Engineer: The target is the ubiquitin-like protein ATG12 from Diptera, possibly one domain of it.

Target sequence: MADAEENQASLSTTNATDKDAAKICVLLNATGNVPIIKKRTWTVDPNKTVSWIQKFIHKYLKLDATEQIFLYVNQTFAPAPDQIIKNLYDCHGTNGKLVLYYCKNQAWG

Starting minibinder: GQIEKFTVYITTNENVEIELQYDEDDNSIIVFLFDENGDLEIVIFPLSKKKRSKFKKKVKLGGREIIVFIDIRLVQ

Predicted structure:
Amino acid sequence: MADAEENQASLSTTNATDKDAAKICVLLNATGNVPIIKKRTWTVDPNKTVSWIQKFIHKYLKLDATEQIFLYVNQTFAPAPDQIIKNLYDCHGTNGKLVLYYCKNQAWG
Amino acid sequence: GQIEKFTVYITTNENVEIELQYDEDDNSIIVFLFDENGDLEIVIFPLSKKKRSKFKKKVKLGGREIIVFIDIRLVQ
């Protein structure tokens, strides 16, 4: 179980899985001309925002500062950057997962 | 080698928020470091079959140099 505290954190497993009941499973799918993240499934604290996911993907892919990540739910809906992941999961999650699509260009333009 | 039980302890030399998760596919610990300004950095530490592993790594977060200490202990 991961604890988020200033300058200290710990993670301990029970039976090799993260059992924090508050965490949300997010599946990240690449769309368009963007590098593919090999680890598709991520565990995200429900109070994180869309903006946090965008920053995380940007940093993980080591994108140039001039590049931007766009996120979509259900391949057509672009959630607001300040929207929290719990709300998206409650409204759009399926089978214990929230599927998000990421790209470097807006999907229709 | 998948590790079924372990304990990971992370400390840093500066006040930063830390979150962790385990990557089963790569058998590694993913460390998220972030601050109140919204800066984010990611550090990845592989697990081994050793009963205990310690690592030290320097990273930049928002122009600051952060030293990350990780202590991994296998249980069982």
């Amino acid at each position: 179980m991961a604890d988020a505290e200033e300058n200290q954190a710990s993670l301990s497993t029970t039976n090799a899985t993260d059992k924090d009941a508050a965490k949300i499973c997010v599946l990240l799918n690449a769309t368009g001309n963007v590098p593919i993240i090999k680890k598709r499934t991520w565990t995200v604290d429900p109070n994180k925002t869309v903006s946090w996911i965008q920053k995380f993907i940007h940093k993980y892919l080591k994108l140039d500062a001039t590049e931007q990540i766009f996120l979509y739910v259900n391949q057509t809906f672009a959630p607001a950057p300040d929207q929290i992941i719990k709300n998206l999961y409650d409204c759009h999650g399926t089978n214990g997962k929230l599927v998000l699509y990421y790209c470097k260009n807006q999907a229709w333009g | 080698g998948q590790i079924e039980k372990f304990t990971v302890y992370i400390t840093t030399n500066e006040n930063v928020e830390i979150e962790l998760q385990y990557d089963e596919d790569d058998n590694s610990i993913i460390v998220f470091l972030f601050d109140e300004n919204g800066d984010l950095e990611i550090v990845i530490f592989p697990l081994s079959k050793k009963k205990r592993s310690k690592f030290k790594k320097k990273v930049k977060l928002g122009g600051r140099e952060i030293i990350v200490f990780i202590d991994i202990r296998l249980v069982q």

What is the site like?

Analyst: A target helix presents aromatic Trp52, Phe56 and Tyr60 alongside Lys55 and Lys59. The site also includes target strands around Trp42 and Leu11, and several loop lysines. All structures and effects on binding here are a prediction model's presumably reasonable guesses, not measurements.

Engineer: The starting design is the current lead. What does p.Glu19Gln do to it?

Analyst: Binder Glu19 forms a salt bridge with target Lys48 but lies near like-charged Asp45. The change is predicted to be deleterious. The variant has no reliable placement, so losing the bridge is only a possible cause.

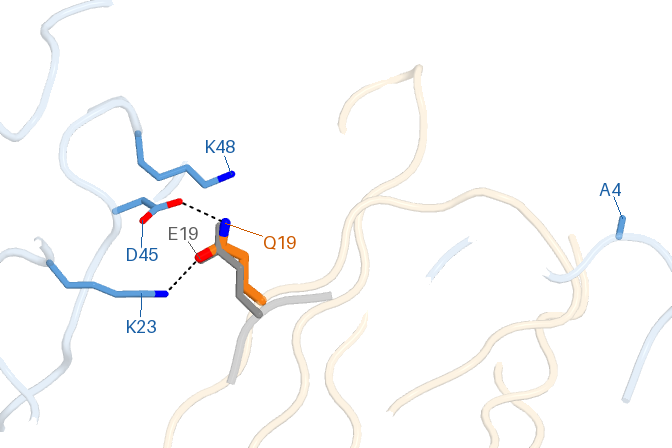
The p.Glu19Gln change, old side chain gray and new orange, with target Lys23, Asp45 and Lys48 in blue. Throughout, dashed lines are the polar contacts of just the one model drawn; the text counts only contacts that most of the models share.

Engineer: What about p.Glu17Asp with p.Gln21Asn?

Analyst: On binder strand 2, Glu17 has no lasting contact, while Gln21 rests against target Trp42 and Thr43, hydrogen-bonding to the latter's backbone. The pair is predicted to be beneficial and becomes the current lead. Asn21 keeps that bond and meets target Lys39 and Trp42. The binder shifts: its Glu19 reaches target Lys23, its Phe34 meets Lys48 and Trp52, and its Phe6 leaves Leu11 and Thr13. Shorter side chains may allow better seating, though neither change is isolated.

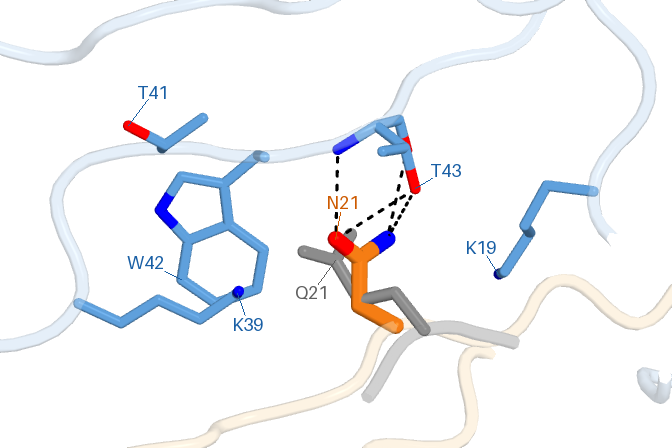
Superposed view of p.Gln21Asn with target Lys39, Trp42 and Thr43.

Engineer: And p.Phe32Ile, on strand 3?

Analyst: Binder Phe32 contacts target Trp42, Trp52 and Phe56. This variant is predicted to be beneficial and takes over as the current lead. Ile32 retains Trp52 and Phe56, while binder Glu19 gains target Trp52 and binder Leu40 gains Lys59. A smaller hydrophobic group plausibly lets its neighbors settle against the helix.

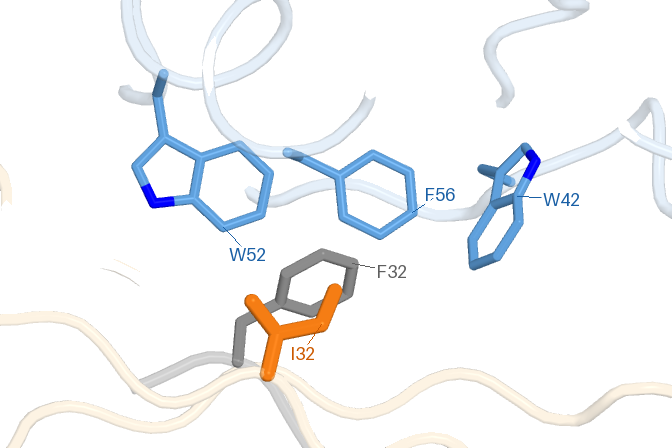
The p.Phe32Ile change with target Trp42, Trp52 and Phe56.

Engineer: How do p.Thr7Lys and p.Ile42Val fare together?

Analyst: Binder Thr7 grazes target Thr14, and Ile42, on strand 4, lies against target Phe56, Lys59 and Tyr60. The prediction is neutral, so the current lead stays. Lys7 finds no steady partner, and Val42 loses Lys59 but keeps both aromatics, which may suffice.

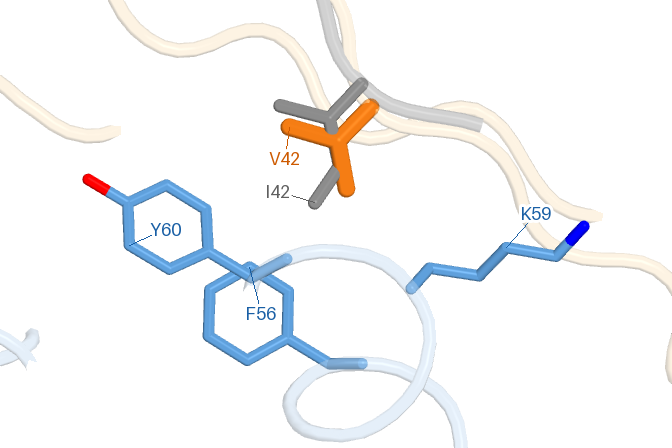
The p.Ile42Val change with target Phe56, Lys59 and Tyr60.

Engineer: What happens with p.Leu20Ala?

Analyst: Binder Leu20, on strand 2, only brushes target Thr43. Alanine is predicted to be neutral and is not kept. Ala20 meets target Leu11, and binder Lys5 and Phe6 gain contacts along that stretch, without evident benefit.

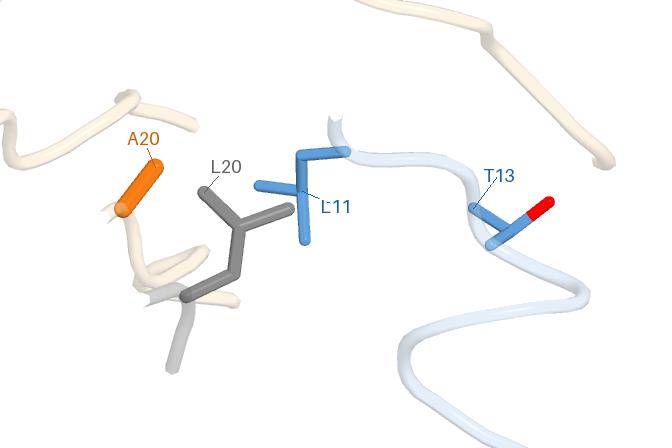
The p.Leu20Ala change with target Leu11 and Thr13.

Engineer: And p.Leu20Ile?

Analyst: From the same light contact with target Thr43, this too is predicted to be neutral, and leucine stays. Ile20 skims target Ala9 and Thr43, suggesting that little depends on this side chain's shape.

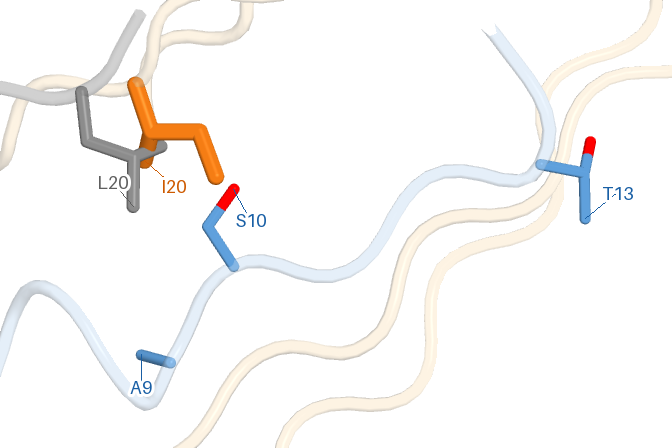
The p.Leu20Ile change with target Ala9, Ser10 and Thr13.

Engineer: What about p.Phe34Tyr with p.Leu40Arg?

Analyst: Binder Phe34, on strand 3, touches target Lys48 and Trp52. Leu40, on strand 4, nestles among target Trp52, Lys55, Phe56 and Lys59. The pair is predicted to be strongly deleterious. No dependable arrangement emerges. Arginine may be repelled by the lysines, but tyrosine could also contribute.

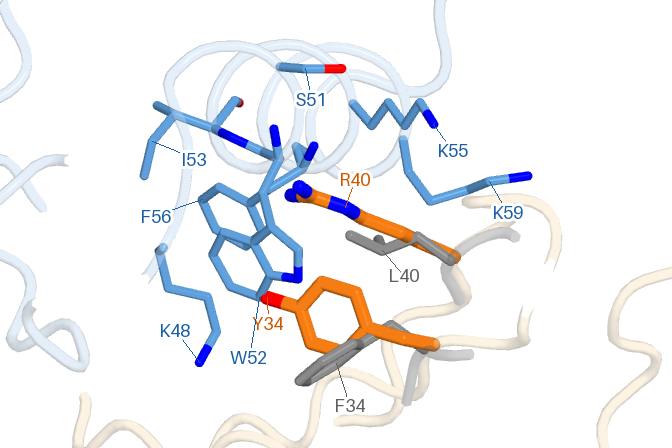
Superposed view of p.Phe34Tyr and p.Leu40Arg with target Lys48, Trp52, Lys55 and Phe56.

Engineer: And p.Glu19Tyr with p.Phe34Tyr?

Analyst: Binder Glu19 bridges to target Lys23 and Lys48, touches Trp52 and bonds to Asp45's backbone, while Phe34 lies on Lys48 and Trp52. The predicted effect is strongly deleterious. Tyr19 bonds to the target backbone from Thr43 to Asp45, and Tyr34 adds a hydrogen bond to Lys48. These may not repay the lost salt bridges, though either tyrosine could be responsible.

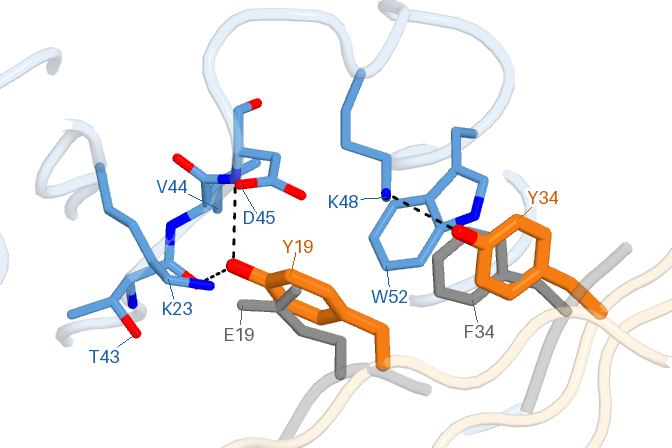
The p.Glu19Tyr and p.Phe34Tyr changes with target Lys23, Asp45, Lys48 and Trp52.

Engineer: How about p.Asn13Gln with p.Leu40Lys?

Analyst: Binder loop residue Asn13 grazes target Ala9, and Leu40 sits among the target helix's aromatics and lysines. This variant is predicted to be strongly deleterious. Its placement is uncertain, but positive charge near target Lys55 and Lys59 is again a suspect.

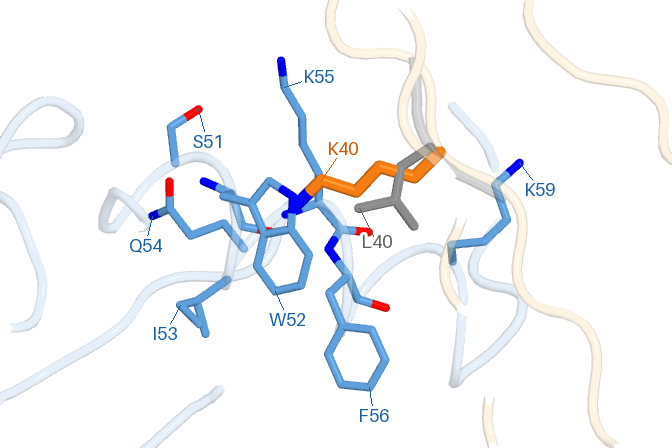
Superposed view of p.Leu40Lys with target Trp52, Lys55, Phe56 and Lys59.

Engineer: What do p.Leu40Tyr and p.Glu41Val do?

Analyst: Beside Leu40's helix contacts, binder Glu41 forms a salt bridge with target Lys59. Replacing both is predicted to be strongly deleterious, leaving the current lead in place. With no trustworthy structure, a bulky ring and a missing bridge are both possible explanations.

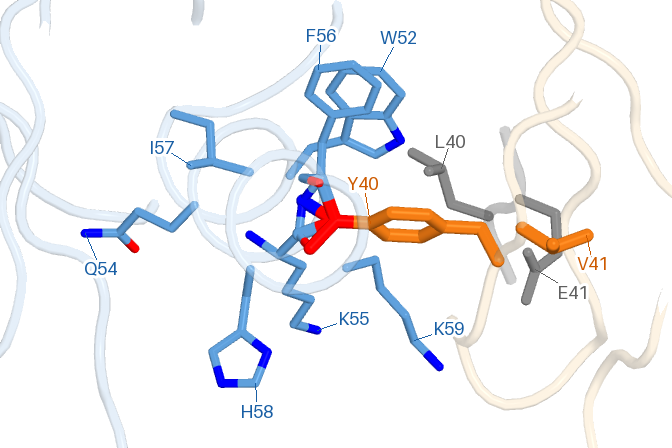
The p.Leu40Tyr and p.Glu41Val changes with target Trp52, Phe56 and Lys59.

Engineer: And p.Asn15Gln?

Analyst: Asn15 lies in a binder loop without a steady target partner. The change is predicted to be neutral and is not adopted. Gln15 has no partner either, which probably explains the indifference.

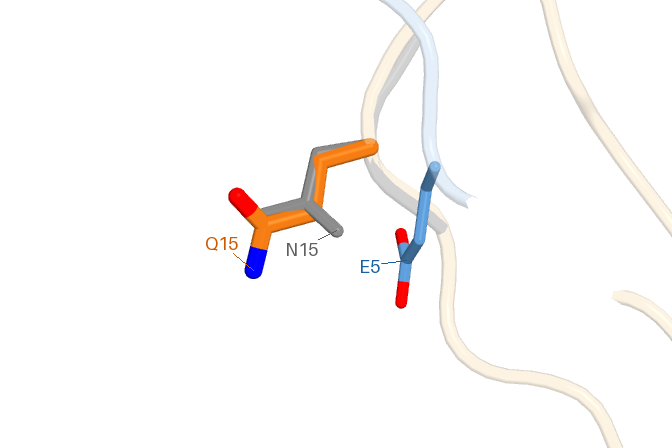
Superposed view of p.Asn15Gln with target Glu5.

Engineer: What about p.Phe34Glu with p.Leu40Met?

Analyst: Binder Phe34 still contacts target Lys48 and Trp52, and Leu40 contacts Trp52, Lys55, Phe56 and Lys59. Together the changes are predicted to be beneficial, and both enter the current lead. Glu34 forms a salt bridge with target Lys55. Met40 lies against Trp52, Lys55 and Phe56, with its backbone bonding to Lys59. In the shifted pose, binder Asp17 pairs with target Lys48 and binder Glu19 touches Val44. An acid beside a flexible hydrophobic chain seems to suit this lysine-edged aromatic patch, but the credit cannot be divided.

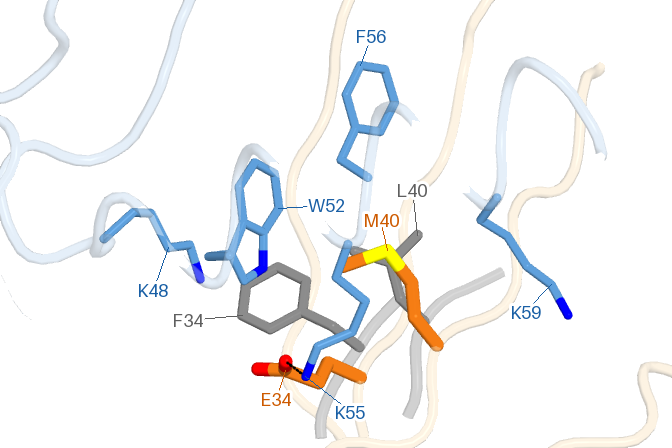
The p.Phe34Glu and p.Leu40Met changes with target Trp52, Lys55, Phe56 and Lys59.

Engineer: What does p.Thr7Lys do alone?

Analyst: Thr7, on binder strand 1, now has no persistent target contact. Lysine is predicted to be neutral and is left out. It also engages nothing, so its charge probably matters little here.

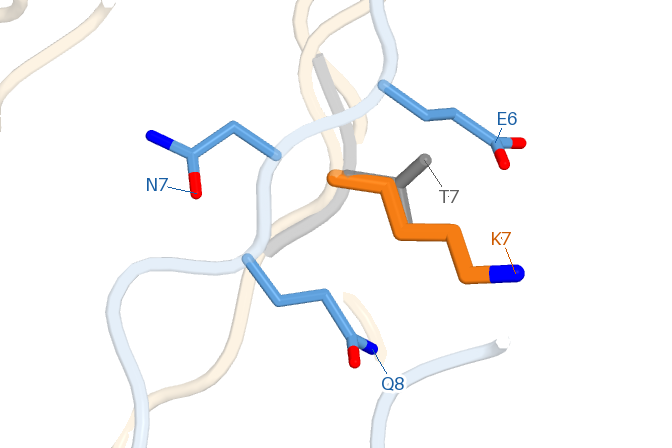
Superposed view of p.Thr7Lys with target Glu6, Asn7 and Gln8.

Engineer: And p.Ile10Val, on that strand?

Analyst: Binder Ile10 lightly touches target Ala9. The predicted result is neutral, so isoleucine remains. Val10 pairs its backbone with Ala9, and binder Phe6 regains target Leu11 and Thr13. Pairing along this stretch apparently adds little.

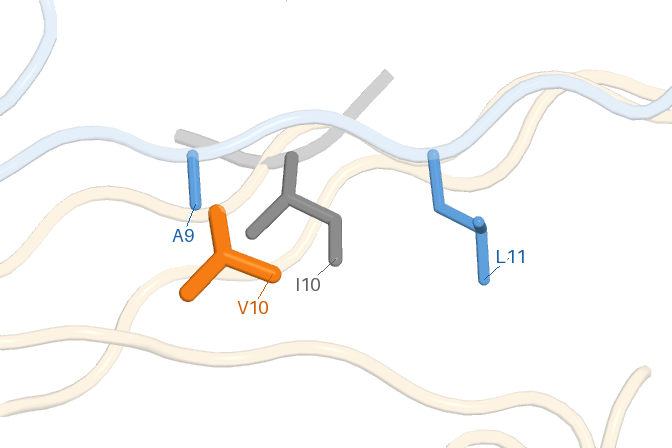
The p.Ile10Val change with target Ala9 and Leu11.

Engineer: How does p.Glu19Gln fare in the current lead?

Analyst: Binder Glu19 now bridges to target Lys23, contacts Val44 and Trp52, and bonds to Asp45's backbone despite their like charges. Here the change is predicted to be neutral and is not retained. Gln19 hydrogen-bonds to Asp45 and touches Lys48 and Trp52. The charge may matter less than at the start because binder Asp17 now partners Lys48.

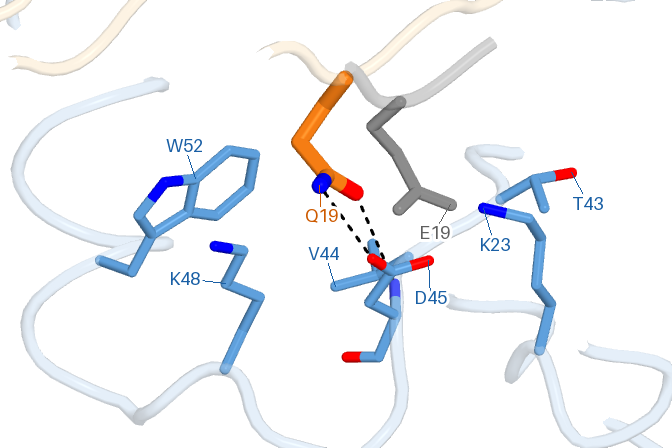
The p.Glu19Gln change with target Lys23, Asp45, Lys48 and Trp52.

Engineer: What about p.Asn15Pro?

Analyst: Binder Asn15 still lacks a stable target contact. Proline is predicted to be neutral and is not carried forward. It gains no contact, and the loop seems to tolerate its stiffness.

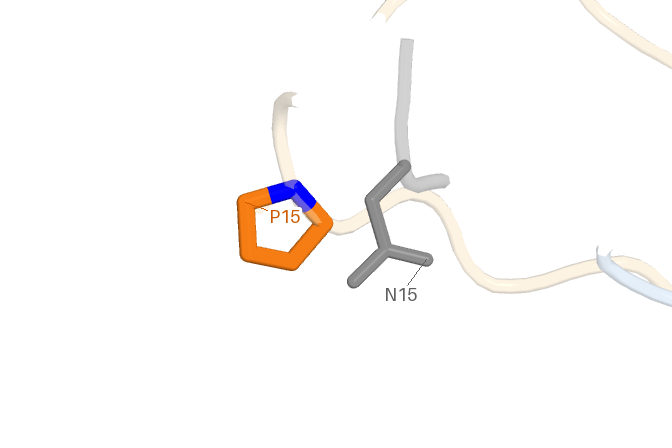
Superposed view of p.Asn15Pro, with no target residue near enough to draw.

Engineer: And p.Asn15Pro with p.Tyr22Leu?

Analyst: Binder Asn15 is unengaged, while Tyr22, on strand 2, bonds through its backbone to target Lys39. The pair is predicted to be neutral, and the current lead stands. Pro15 stays free and Leu22 keeps the bond, which presumably needs no particular side chain.

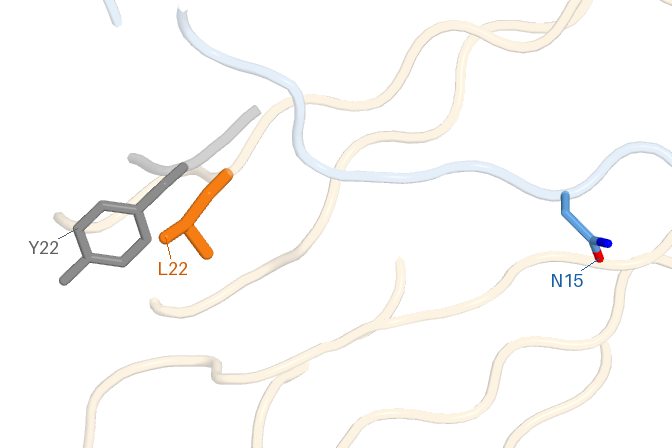
The p.Tyr22Leu change with the target's own Asn15.

Engineer: How about p.Tyr9Thr with p.Glu19Gln?

Analyst: Binder Tyr9 skims target Ser12, and Glu19 engages target Lys23, Val44, Asp45 and Trp52. The prediction is neutral, so neither is kept. Thr9 meets target Gln8, Gln19 again trades its salt bridge for contacts around Asp45, and binder Glu4 and Phe6 gain backbone bonds to target Thr13. Gains and losses may roughly cancel.

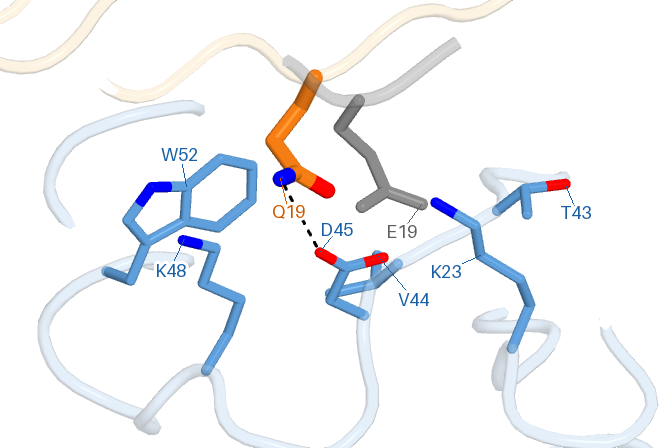
The p.Glu19Gln change with target Lys23, Val44, Asp45 and Trp52.

Engineer: What do p.Glu34Arg and p.Phe69Ile do?

Analyst: Binder Glu34 pairs with target Lys55, while Phe69, on strand 6, has no regular target contact. The variant is predicted to be deleterious and is set aside. Arg34 lies against target Trp52, but Lys55 loses both the salt bridge and its bond to binder Gly38's backbone. Charge reversal is a likely cause, although Ile69, still unengaged, could affect the fold.

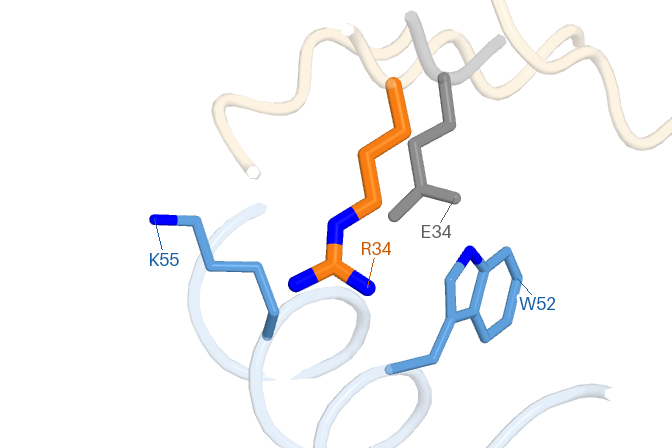
The p.Glu34Arg change with target Trp52 and Lys55.

Engineer: Which design is best overall?

Analyst: The one combining p.Glu17Asp, p.Gln21Asn, p.Phe32Ile, p.Phe34Glu and p.Leu40Met. Relative to the start, this set is predicted to be strongly beneficial, with a confidently modelled interface.

Final sequence: GQIEKFTVYITTNENVDIELNYDEDDNSIIVILEDENGDMEIVIFPLSKKKRSKFKKKVKLGGREIIVFIDIRLVQ

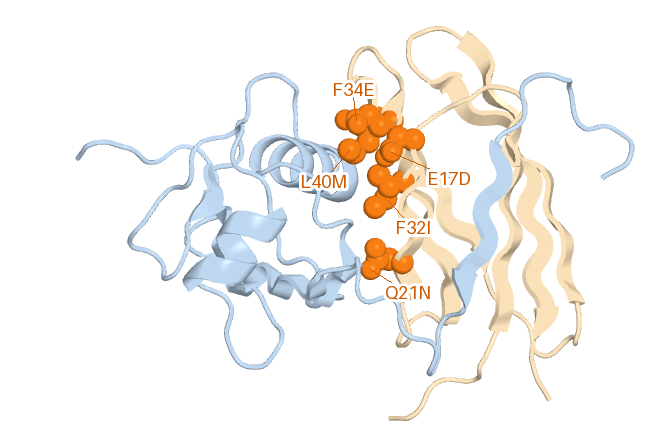
The whole final complex, target pale blue and binder pale orange, with side chains that differ from the start as orange spheres.

Engineer: What does this target want from a binder?

Analyst: The predictions favor aliphatic side chains against its aromatics: binder Ile30 on target Trp42, and binder Ile32, Met40 and Ile42 across Trp52, Phe56 and Tyr60. Around them they favor acids, with binder Asp17, Glu19, Glu34 and Glu41 meeting target Lys48, Lys23, Lys55 and Lys59 respectively, although glutamine serves at 19 once the others are present. A short amide at binder position 21 bonds to the target backbone, while positions 7, 10, 15 and 20 tolerate the substitutions tried. The predictions discourage positive charge at binder positions 34 and 40, and tyrosine at 19, 34 or 40, though each of these warnings rests on paired changes.